The target is the bacteriocin immunity protein of Streptococcus suis.

Target sequence: METREKIMEELINLILNPTTTAEERKLLVAYKQEFERTRDTERTILALAESIRKLAVRNVFYRISLSPGLSQFYKKISAYGEWEKNLGRGLIATGIIR

Starting antibody Fv, numbered sequentially along each chain: VH: QVQLVQSGAEVKKPGASVKVSCKAFGYTFTDAVIHWVRQAPGQGLEWVGWINPENGQTNYAQKFQGRVTMTRDTSISTAYMELSRLRSDDTAVYYCARQFYSRVEMDIWGQGTMVTVSS VL: DIQMTQSPSSVSASVGDRVTIACRASESVDFLLNWYQQRPGKAPQLLIYAANKLQSGVPSRFSGSGSGTDFTLTINSLQPEDFATYYCQQNLSDAITFGGGTKLEIK

Computed backbone of the complex, before any changes:
Amino acid sequence: METREKIMEELINLILNPTTTAEERKLLVAYKQEFERTRDTERTILALAESIRKLAVRNVFYRISLSPGLSQFYKKISAYGEWEKNLGRGLIATGIIR
Amino acid sequence: QVQLVQSGAEVKKPGASVKVSCKAFGYTFTDAVIHWVRQAPGQGLEWVGWINPENGQTNYAQKFQGRVTMTRDTSISTAYMELSRLRSDDTAVYYCARQFYSRVEMDIWGQGTMVTVSS
Amino acid sequence: DIQMTQSPSSVSASVGDRVTIACRASESVDFLLNWYQQRPGKAPQLLIYAANKLQSGVPSRFSGSGSGTDFTLTINSLQPEDFATYYCQQNLSDAITFGGGTKLEIK
């Protein structure tokens, strides 16, 4: 299963989960639509992770937390972003990109 | 076999409270939320709220906030809905229904509990 | 709260007829729309989930369509057991809401 398909499957499962808040669900629905619109999977995943991070920071100010499922999903996709940064750095260091 | 079995019919006076039970069979009780949905005679379906049996988290319709309390006992796979300060317009059949966390639907419903509120 | 409006509120039809029931949401619910059948004196039963997916054991004469705000339940070739009340239900918002119901009566 491609990374895009796995992310889309997890995204849909979170949208369906009744414990996902309406605010979280609307954000996830917007990204489901974005994944359907574009083939740029990596950029869309990074944008999704950033949007969830911003929501998490906002929730701290209101003394609320992300739903458990979204929290775990964020950890997975934020690790994807770190992997991509490290891969890009390695490619620069070897001269493959440049 | 998967089923939700509810407690029997109740007759109450205005101002009293009622507590309806919903016992789960045939699946892991903590894998799904339990919704409560009511239906007044001749009327449509009205969502009351849900409880997450794993951690006791609840979400109530605004109309019932302050009058409804949902609890559960995981040792006997049973969810409860208590409605206080009853009025005649609380007369309804009260259903429990399950929704798995990765599903959109209420796929299994209890048989319903008639609650009649009259003077 | 997201208001769900069903139409018609009732319909009279014969065995073998084709019936369509509409459900409109006051704001987009994307694909998060379910259909339930309730026979007289019985609990509701799931028919269609996620707008257009048929629940296991439900006859193929039932189908759902739509997304966003406008949804349709279609029953092809009505059978005697299909005379019941049908409800749509959205699952996008924190406050779950049902349509007012469509009663399907035998002519």
């Amino acid at each position: 299963m491609e990374t895009r398909e796995k992310i889309m499957e997890e995204l849909i499962n979170l949208i369906l989960n009744p414990t996902t808040t309406a605010e979280e669900r609307k954000l996830l629905v917007a990204y489901k639509q974005e994944f359907e619109r574009t083939r740029d999977t990596e950029r869309t995943i990074l944008a999704l992770a950033e949007s969830i991070r911003k929501l998490a920071v906002r929730n701290v100010f209101y003394r609320i937390s992300l739903s458990p499922g979204l929290s775990q999903f964020y950890k997975k996709i934020s690790a994807y972003g770190e992997w991509e940064k490290n891969l890009g750095r390695g490619l620069i260091a070897t001269g493959i990109i440049r | 076999q998967v089923q939700l079995v509810q407690s029997g019919a109740e007759v109450k006076k205005p101002g009293a409270s009622v507590k309806v039970s919903c016992k789960a069979f045939g699946y892991t009780f903590t894998d799904a939320v339990i919704h409560w949905v009511r239906q007044a005679p001749g009327q449509g379906l009205e969502w009351v709220g849900w409880i997450n049996p794993e951690n006791g988290q609840t979400n109530y319709a605004q109309k019932f906030q302050g009058r409804v309390t949902m609890t559960r006992d995981t040792s006997i796979s049973t969810a409860y809905m208590e409605l206080s300060r009853l009025r005649s317009d609380d007369t309804a059949v009260y259903y429990c229904a399950r929704q798995f966390y990765s599903r959109v639907e209420m796929d299994i419903w209890g048989q319903g509990t008639m609650v009649t509120v009259s003077s | 709260d997201i208001q769900m409006t069903q139409s018609p509120s009732s319909v009279s039809a014969s065995v073998g007829d084709r019936v369509t029931i509409a459900c409109r949401a006051s704001e987009s619910v994307d694909f998060l729309l379910n259909w339930y059948q309730q026979r007289p004196g019985k609990a509701p039963q799931l028919l269609i989930y996620a707008a257009n997916k048929l629940q296991s054991g439900v006859p193929s004469r039932f189908s759902g369509s739509g997304s966003g705000t406008d949804f349709t339940l279609t029953i092809n070739s009505l059978q005697p057991e299909d005379f019941a009340t049908y409800y749509c239900q959205q699952n996008l918002s924190d406050a779950i809401t049902f349509g007012g119901g469509t009663k399907l009566e035998i002519k």

All structures and binding effects described here are computed, not measured in a laboratory.

## Mutant 1

Heavy N52D, heavy R103S and light D94G are combined. Heavy N52 and R103 graze target T19 and L16, respectively, while light D94 rests against target A22 and hydrogen-bonds to its backbone. Incorporating these changes is predicted to reduce affinity, so the starting design stays. No reliable binding mode emerges, and the three effects cannot be separated.

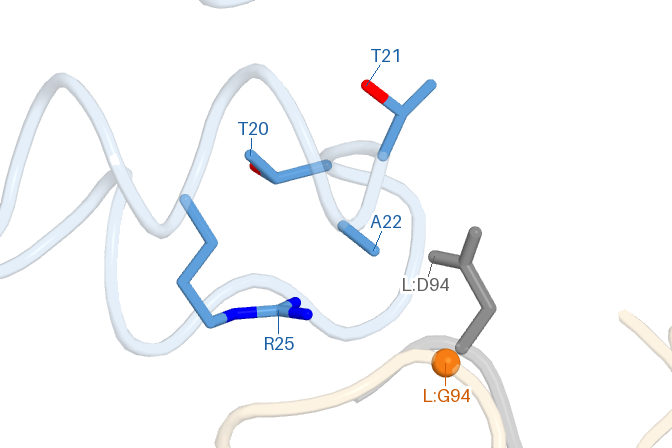
Light D94G near target T21, A22 and R25, with the old side chain gray, the new residue orange and target residues blue. Each close-up shows one of several predicted models, with close polar atoms joined by dashes; a bond that most other predictions lack is treated as absent in the text.

## Mutant 2

Heavy R103I replaces the arginine that grazes target L16. Our model estimates that it diminishes binding, and it is dropped. The antibody's placement becomes uncertain, which so marginal a contact does not explain.

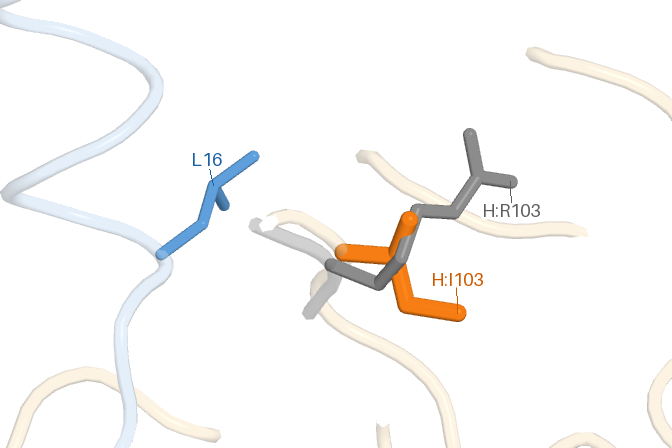
Heavy R103I beside target L16.

## Mutant 3

Heavy Q99L and Y101V accompany light N91D. Heavy Q99 hydrogen-bonds to the target L16 backbone and touches P18; heavy Y101 hydrogen-bonds through its backbone to target N17 and lies against N17 and T19; light N91 brushes target L16 and R25. Against the target, this form is predicted to perform worse than the starting design, which is kept. Its contacts are unresolved, although leucine cannot supply glutamine's side-chain hydrogen bond.

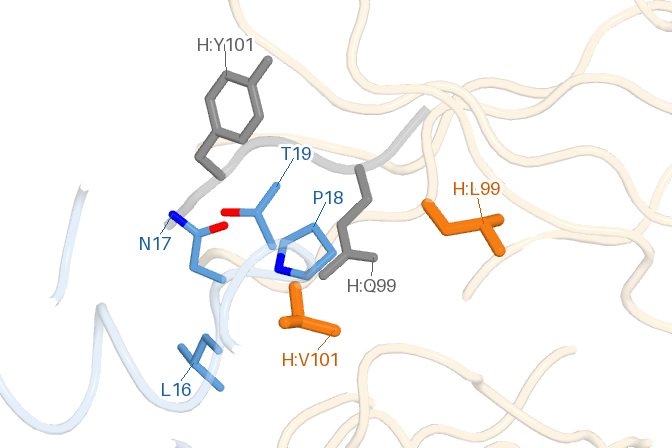
Heavy Y101V and Q99L, overlaid on the earlier pose, with target L16, N17, P18 and T19.

## Mutant 4

Heavy W50Y, heavy Y101G and light D94M alter residues that meet target P18 and T19, N17 and T19, and A22, respectively. Incorporating them is expected to reduce affinity, and none is retained. The complex cannot be modelled dependably; a more flexible heavy CDR3 with glycine is one possible contributor.

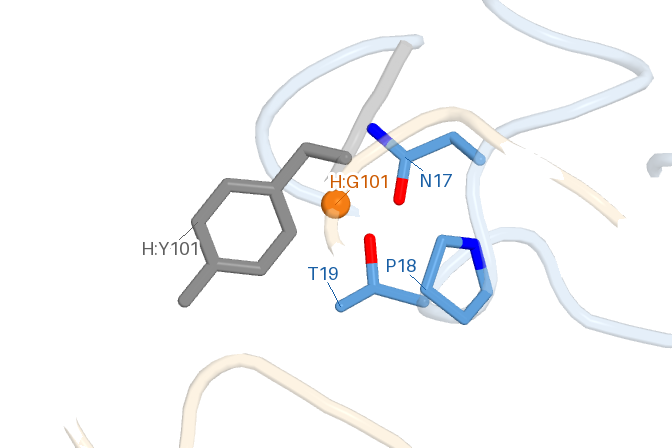
Heavy Y101G near target N17, P18 and T19.

## Mutant 5

Heavy S102N changes a serine in faint contact with target N13 and L16. Our model estimates that it greatly boosts binding, making this the best design so far. Asparagine meets the same residues just as faintly, and heavy Y101 loses its packing against target T19. The contacts do not explain the gain, though asparagine may favor a suitable loop shape.

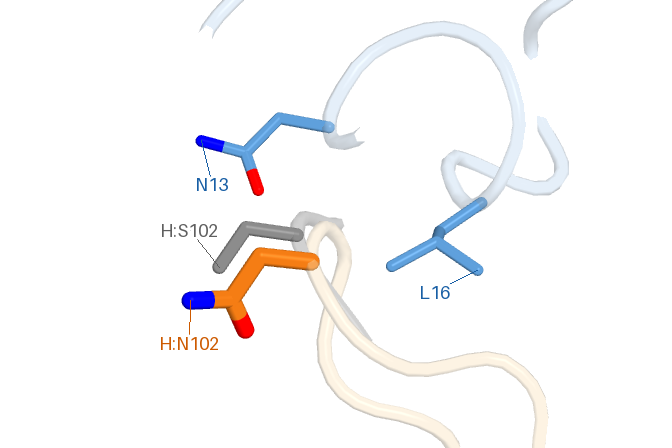
Heavy S102N beside target N13 and L16.

## Mutant 6

Heavy V33L joins light N91Q and L92F. Heavy V33 sits against target P18, light N91 skims target R25, and light L92 touches target K26 while its backbone hydrogen-bonds to R25. This form is predicted to perform far worse than the best design so far and is discarded. Light F92 adds packing against target R25, and light Q91 just reaches target P18. Heavy L33 still meets that proline, but heavy W50 no longer does; heavy Q99 loses its hydrogen bond, and heavy Y101 its packing against target N17. Extra bulk around the proline may displace these neighbors.

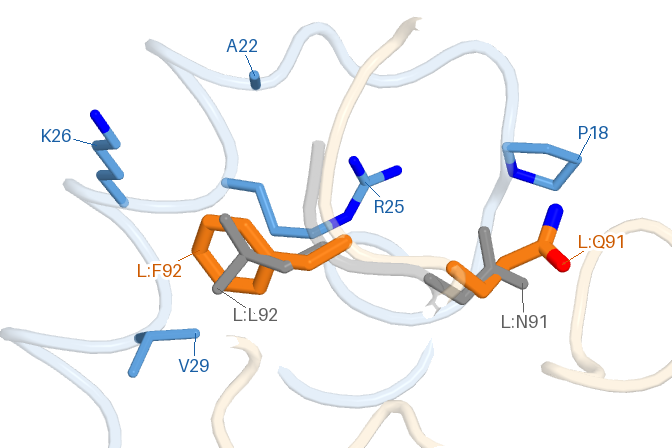
Light L92F and N91Q with target P18, R25 and K26.

## Mutant 7

Heavy V104E and light S93Q replace a valine resting on target L16 and a serine grazing target A22 and R25. Incorporating both is predicted to reduce affinity sharply, so neither is kept. No clear docking results, possibly because a carboxylate is costly to bury against leucine.

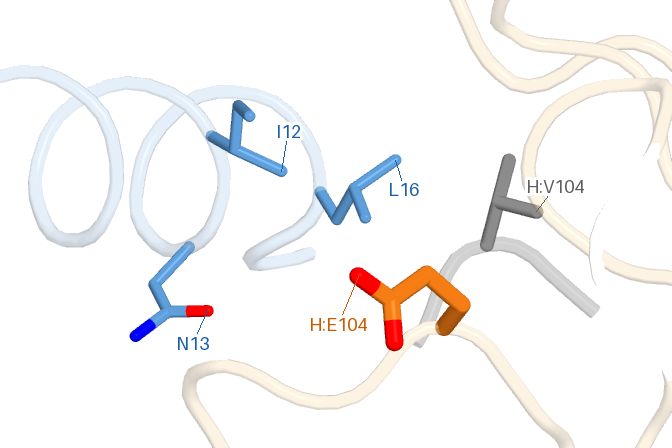
Heavy V104E near target I12, N13 and L16.

## Mutant 8

Heavy R103F puts an aromatic ring where arginine brushes target L16. Our model estimates that it greatly diminishes binding, and arginine stays. As with isoleucine, the binding mode is uncertain, suggesting that arginine's charge or shape matters beyond its direct contact.

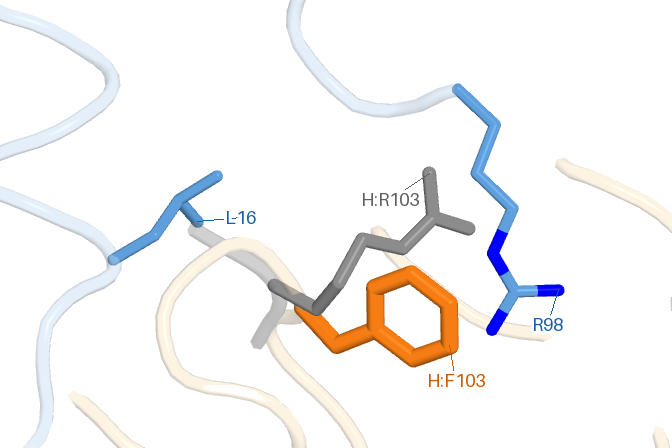
Heavy R103F with target L16 and R98.

## Mutant 9

Heavy W50Y, now alone, shrinks the aromatic side chain lying against target P18 and T19. The tyrosine form is predicted to perform far worse than the best design so far and is set aside. It has no trustworthy placement; tryptophan's broader face probably covers this target loop better.

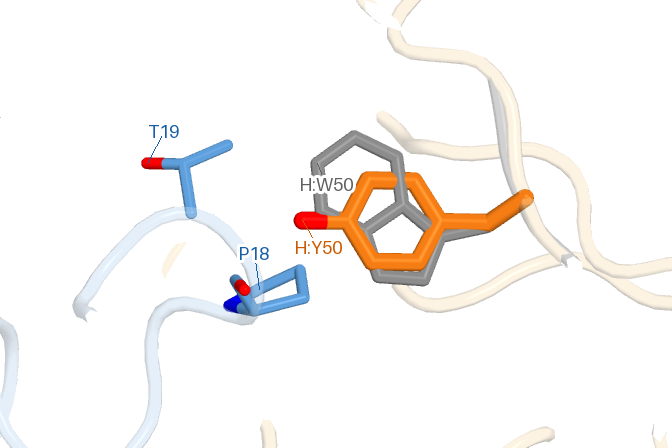
Heavy W50Y, overlaid on the earlier pose, with target P18 and T19.

## Mutant 10

Heavy R103W is paired with light L92D. The arginine skims target L16, while the leucine touches target K26 and bonds through its backbone to R25. Incorporating the pair is expected to reduce affinity greatly, and both are dropped. The interface is unresolved. Although aspartate might complement these basic target residues, losing heavy R103 could alone account for the decline.

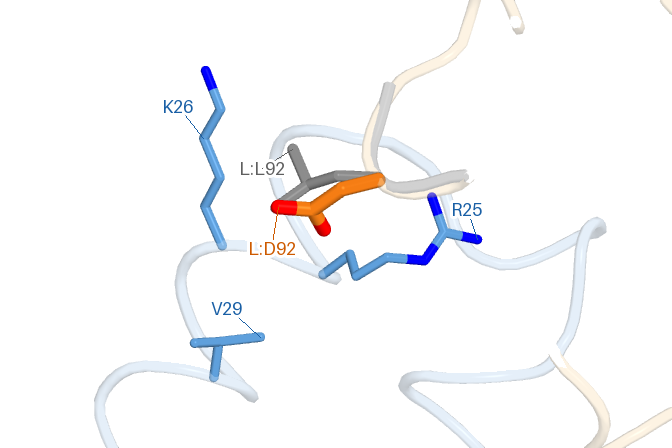
Light L92D, overlaid on the earlier pose, with target R25, K26 and V29.

## Mutant 11

Heavy Y101M accompanies light L92F. The tyrosine now lies against target N17 and P18, and the leucine against target K26; their backbones hydrogen-bond to target N17 and R25, respectively. Our model estimates that the pair boosts binding, and both changes carry forward.

Both backbone bonds persist, heavy M101 packs against target P18, and light F92 covers target R25 and K26. Elsewhere, heavy Q99 loses its hydrogen bond, light E27 its salt bridge to target K26, and light L32 its contact with target R25. An aromatic ring may suit the long basic side chains, but light F92 also appears in mutant 6, and neither change is tested alone.

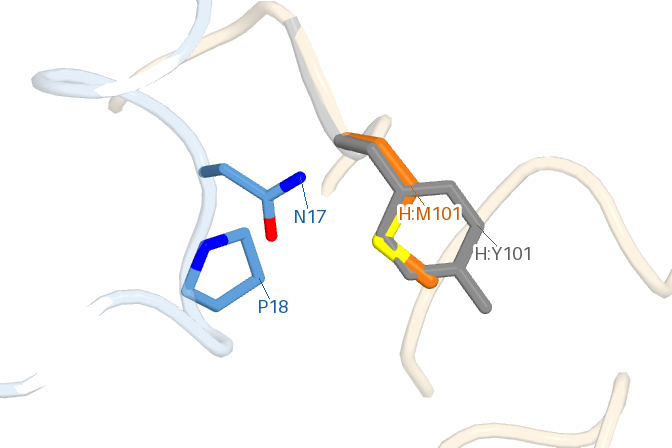
Heavy Y101M beside target N17 and P18.

## Mutant 12

Heavy M101Y restores tyrosine where methionine touches target P18, and light F92Y adds a hydroxyl to the ring against target R25 and K26. This form is predicted to perform worse than mutant 11, which remains the best design so far. The backbone bonds survive, but heavy Y101 meets target N17 instead of P18, light Y92 loses target K26, and light D30 loses target V29. Poorer packing may be responsible.

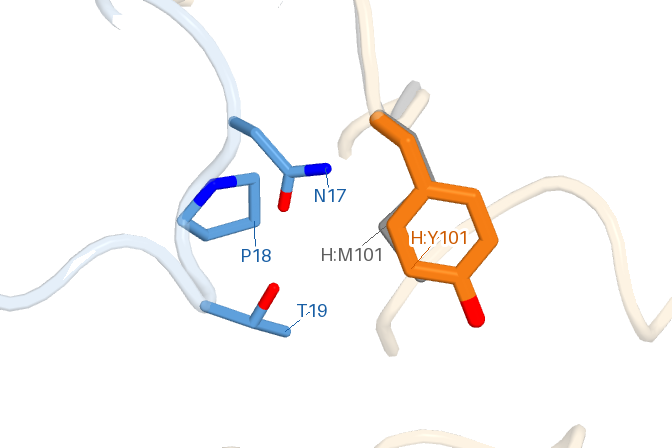
Heavy M101Y near target N17, P18 and T19.

## Mutant 13

Heavy V33M lengthens a side chain abutting target P18. Incorporating it is predicted to reduce affinity, so valine stays. Methionine keeps the contact, leaving the cause unclear, but a preference for a compact residue would also fit mutant 6.

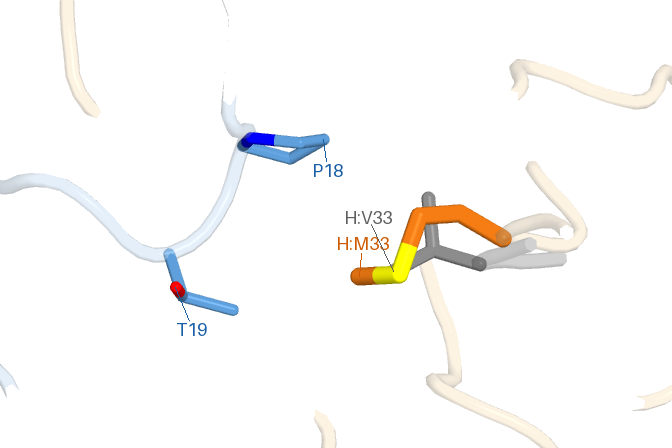
Heavy V33M beside target P18 and T19.

## Mutant 14

Heavy V104P is combined with light N91A and S93G. The valine rests on target L16, the asparagine grazes target R25, and the serine grazes target A22 and R25. Our model estimates that the combination boosts binding, and all three changes are kept. Their contacts are unchanged, while light E27 regains its salt bridge to target K26 and light F31 loses target K32. Proline may stiffen the heavy loop, and smaller residues may let the light loop settle, but individual contributions are unknown.

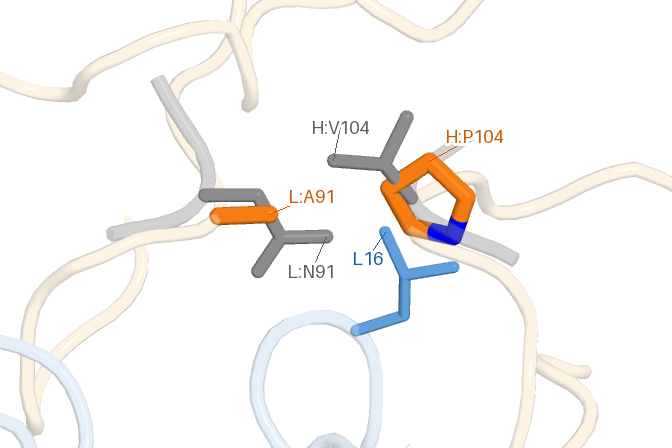
Heavy V104P and light N91A with target L16.

## Mutant 15

Heavy M101F replaces a methionine that now touches target N17 and P18 and shares a backbone hydrogen bond with N17. This form is predicted to perform on a par with the best design so far, so methionine stays. Phenylalanine preserves these contacts and adds target T19, which apparently brings no net benefit.

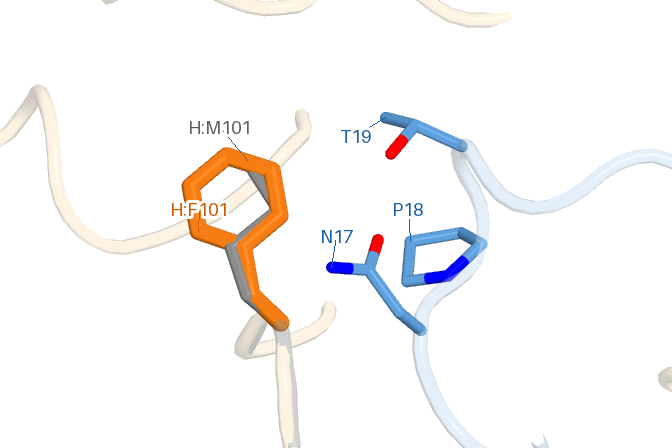
Heavy M101F near target N17, P18 and T19.

## Final design and target preferences

Mutant 14 is the best overall, with far better predicted binding than the start and a confidently modelled interface. It carries heavy Y101M, S102N and V104P, and light N91A, L92F and S93G.

Final sequence: VH: QVQLVQSGAEVKKPGASVKVSCKAFGYTFTDAVIHWVRQAPGQGLEWVGWINPENGQTNYAQKFQGRVTMTRDTSISTAYMELSRLRSDDTAVYYCARQFMNRPEMDIWGQGTMVTVSS VL: DIQMTQSPSSVSASVGDRVTIACRASESVDFLLNWYQQRPGKAPQLLIYAANKLQSGVPSRFSGSGSGTDFTLTINSLQPEDFATYYCQQAFGDAITFGGGTKLEIK

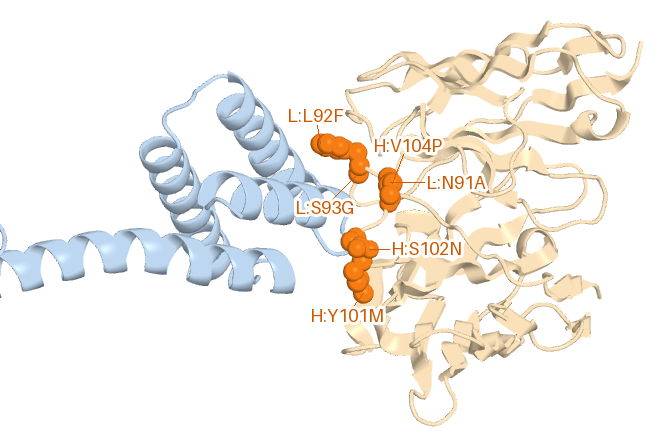
The final complex, with the target pale blue, the binder pale orange and side chains that differ from the start as orange spheres.

The predictions favor close packing around target L16 to T19. On the heavy chain, this means compact V33 and polar Q99 against the target's proline, broad W50 against its threonine, and nonpolar P104 against its leucine. Heavy position 101 accepts methionine or phenylalanine, with its backbone bonded to target N17. Heavy N102 and R103 are strongly favored despite minimal contact.

On the light chain, hydrophobic F31 and L32 cover target I15, and aromatic F92 lies along target R25 and K26, bonding through its backbone to R25. Acidic light E27 pairs with target K26, and light D94 bonds to the target A22 backbone. Small residues at light 91 and 93 are supported only together with heavy P104.

The predictions disfavor replacing heavy R103, shrinking heavy W50 to tyrosine and lengthening heavy V33. Acidic residues at heavy 104 or light 91 and 92 also look unfavorable, although that evidence comes only from combined changes.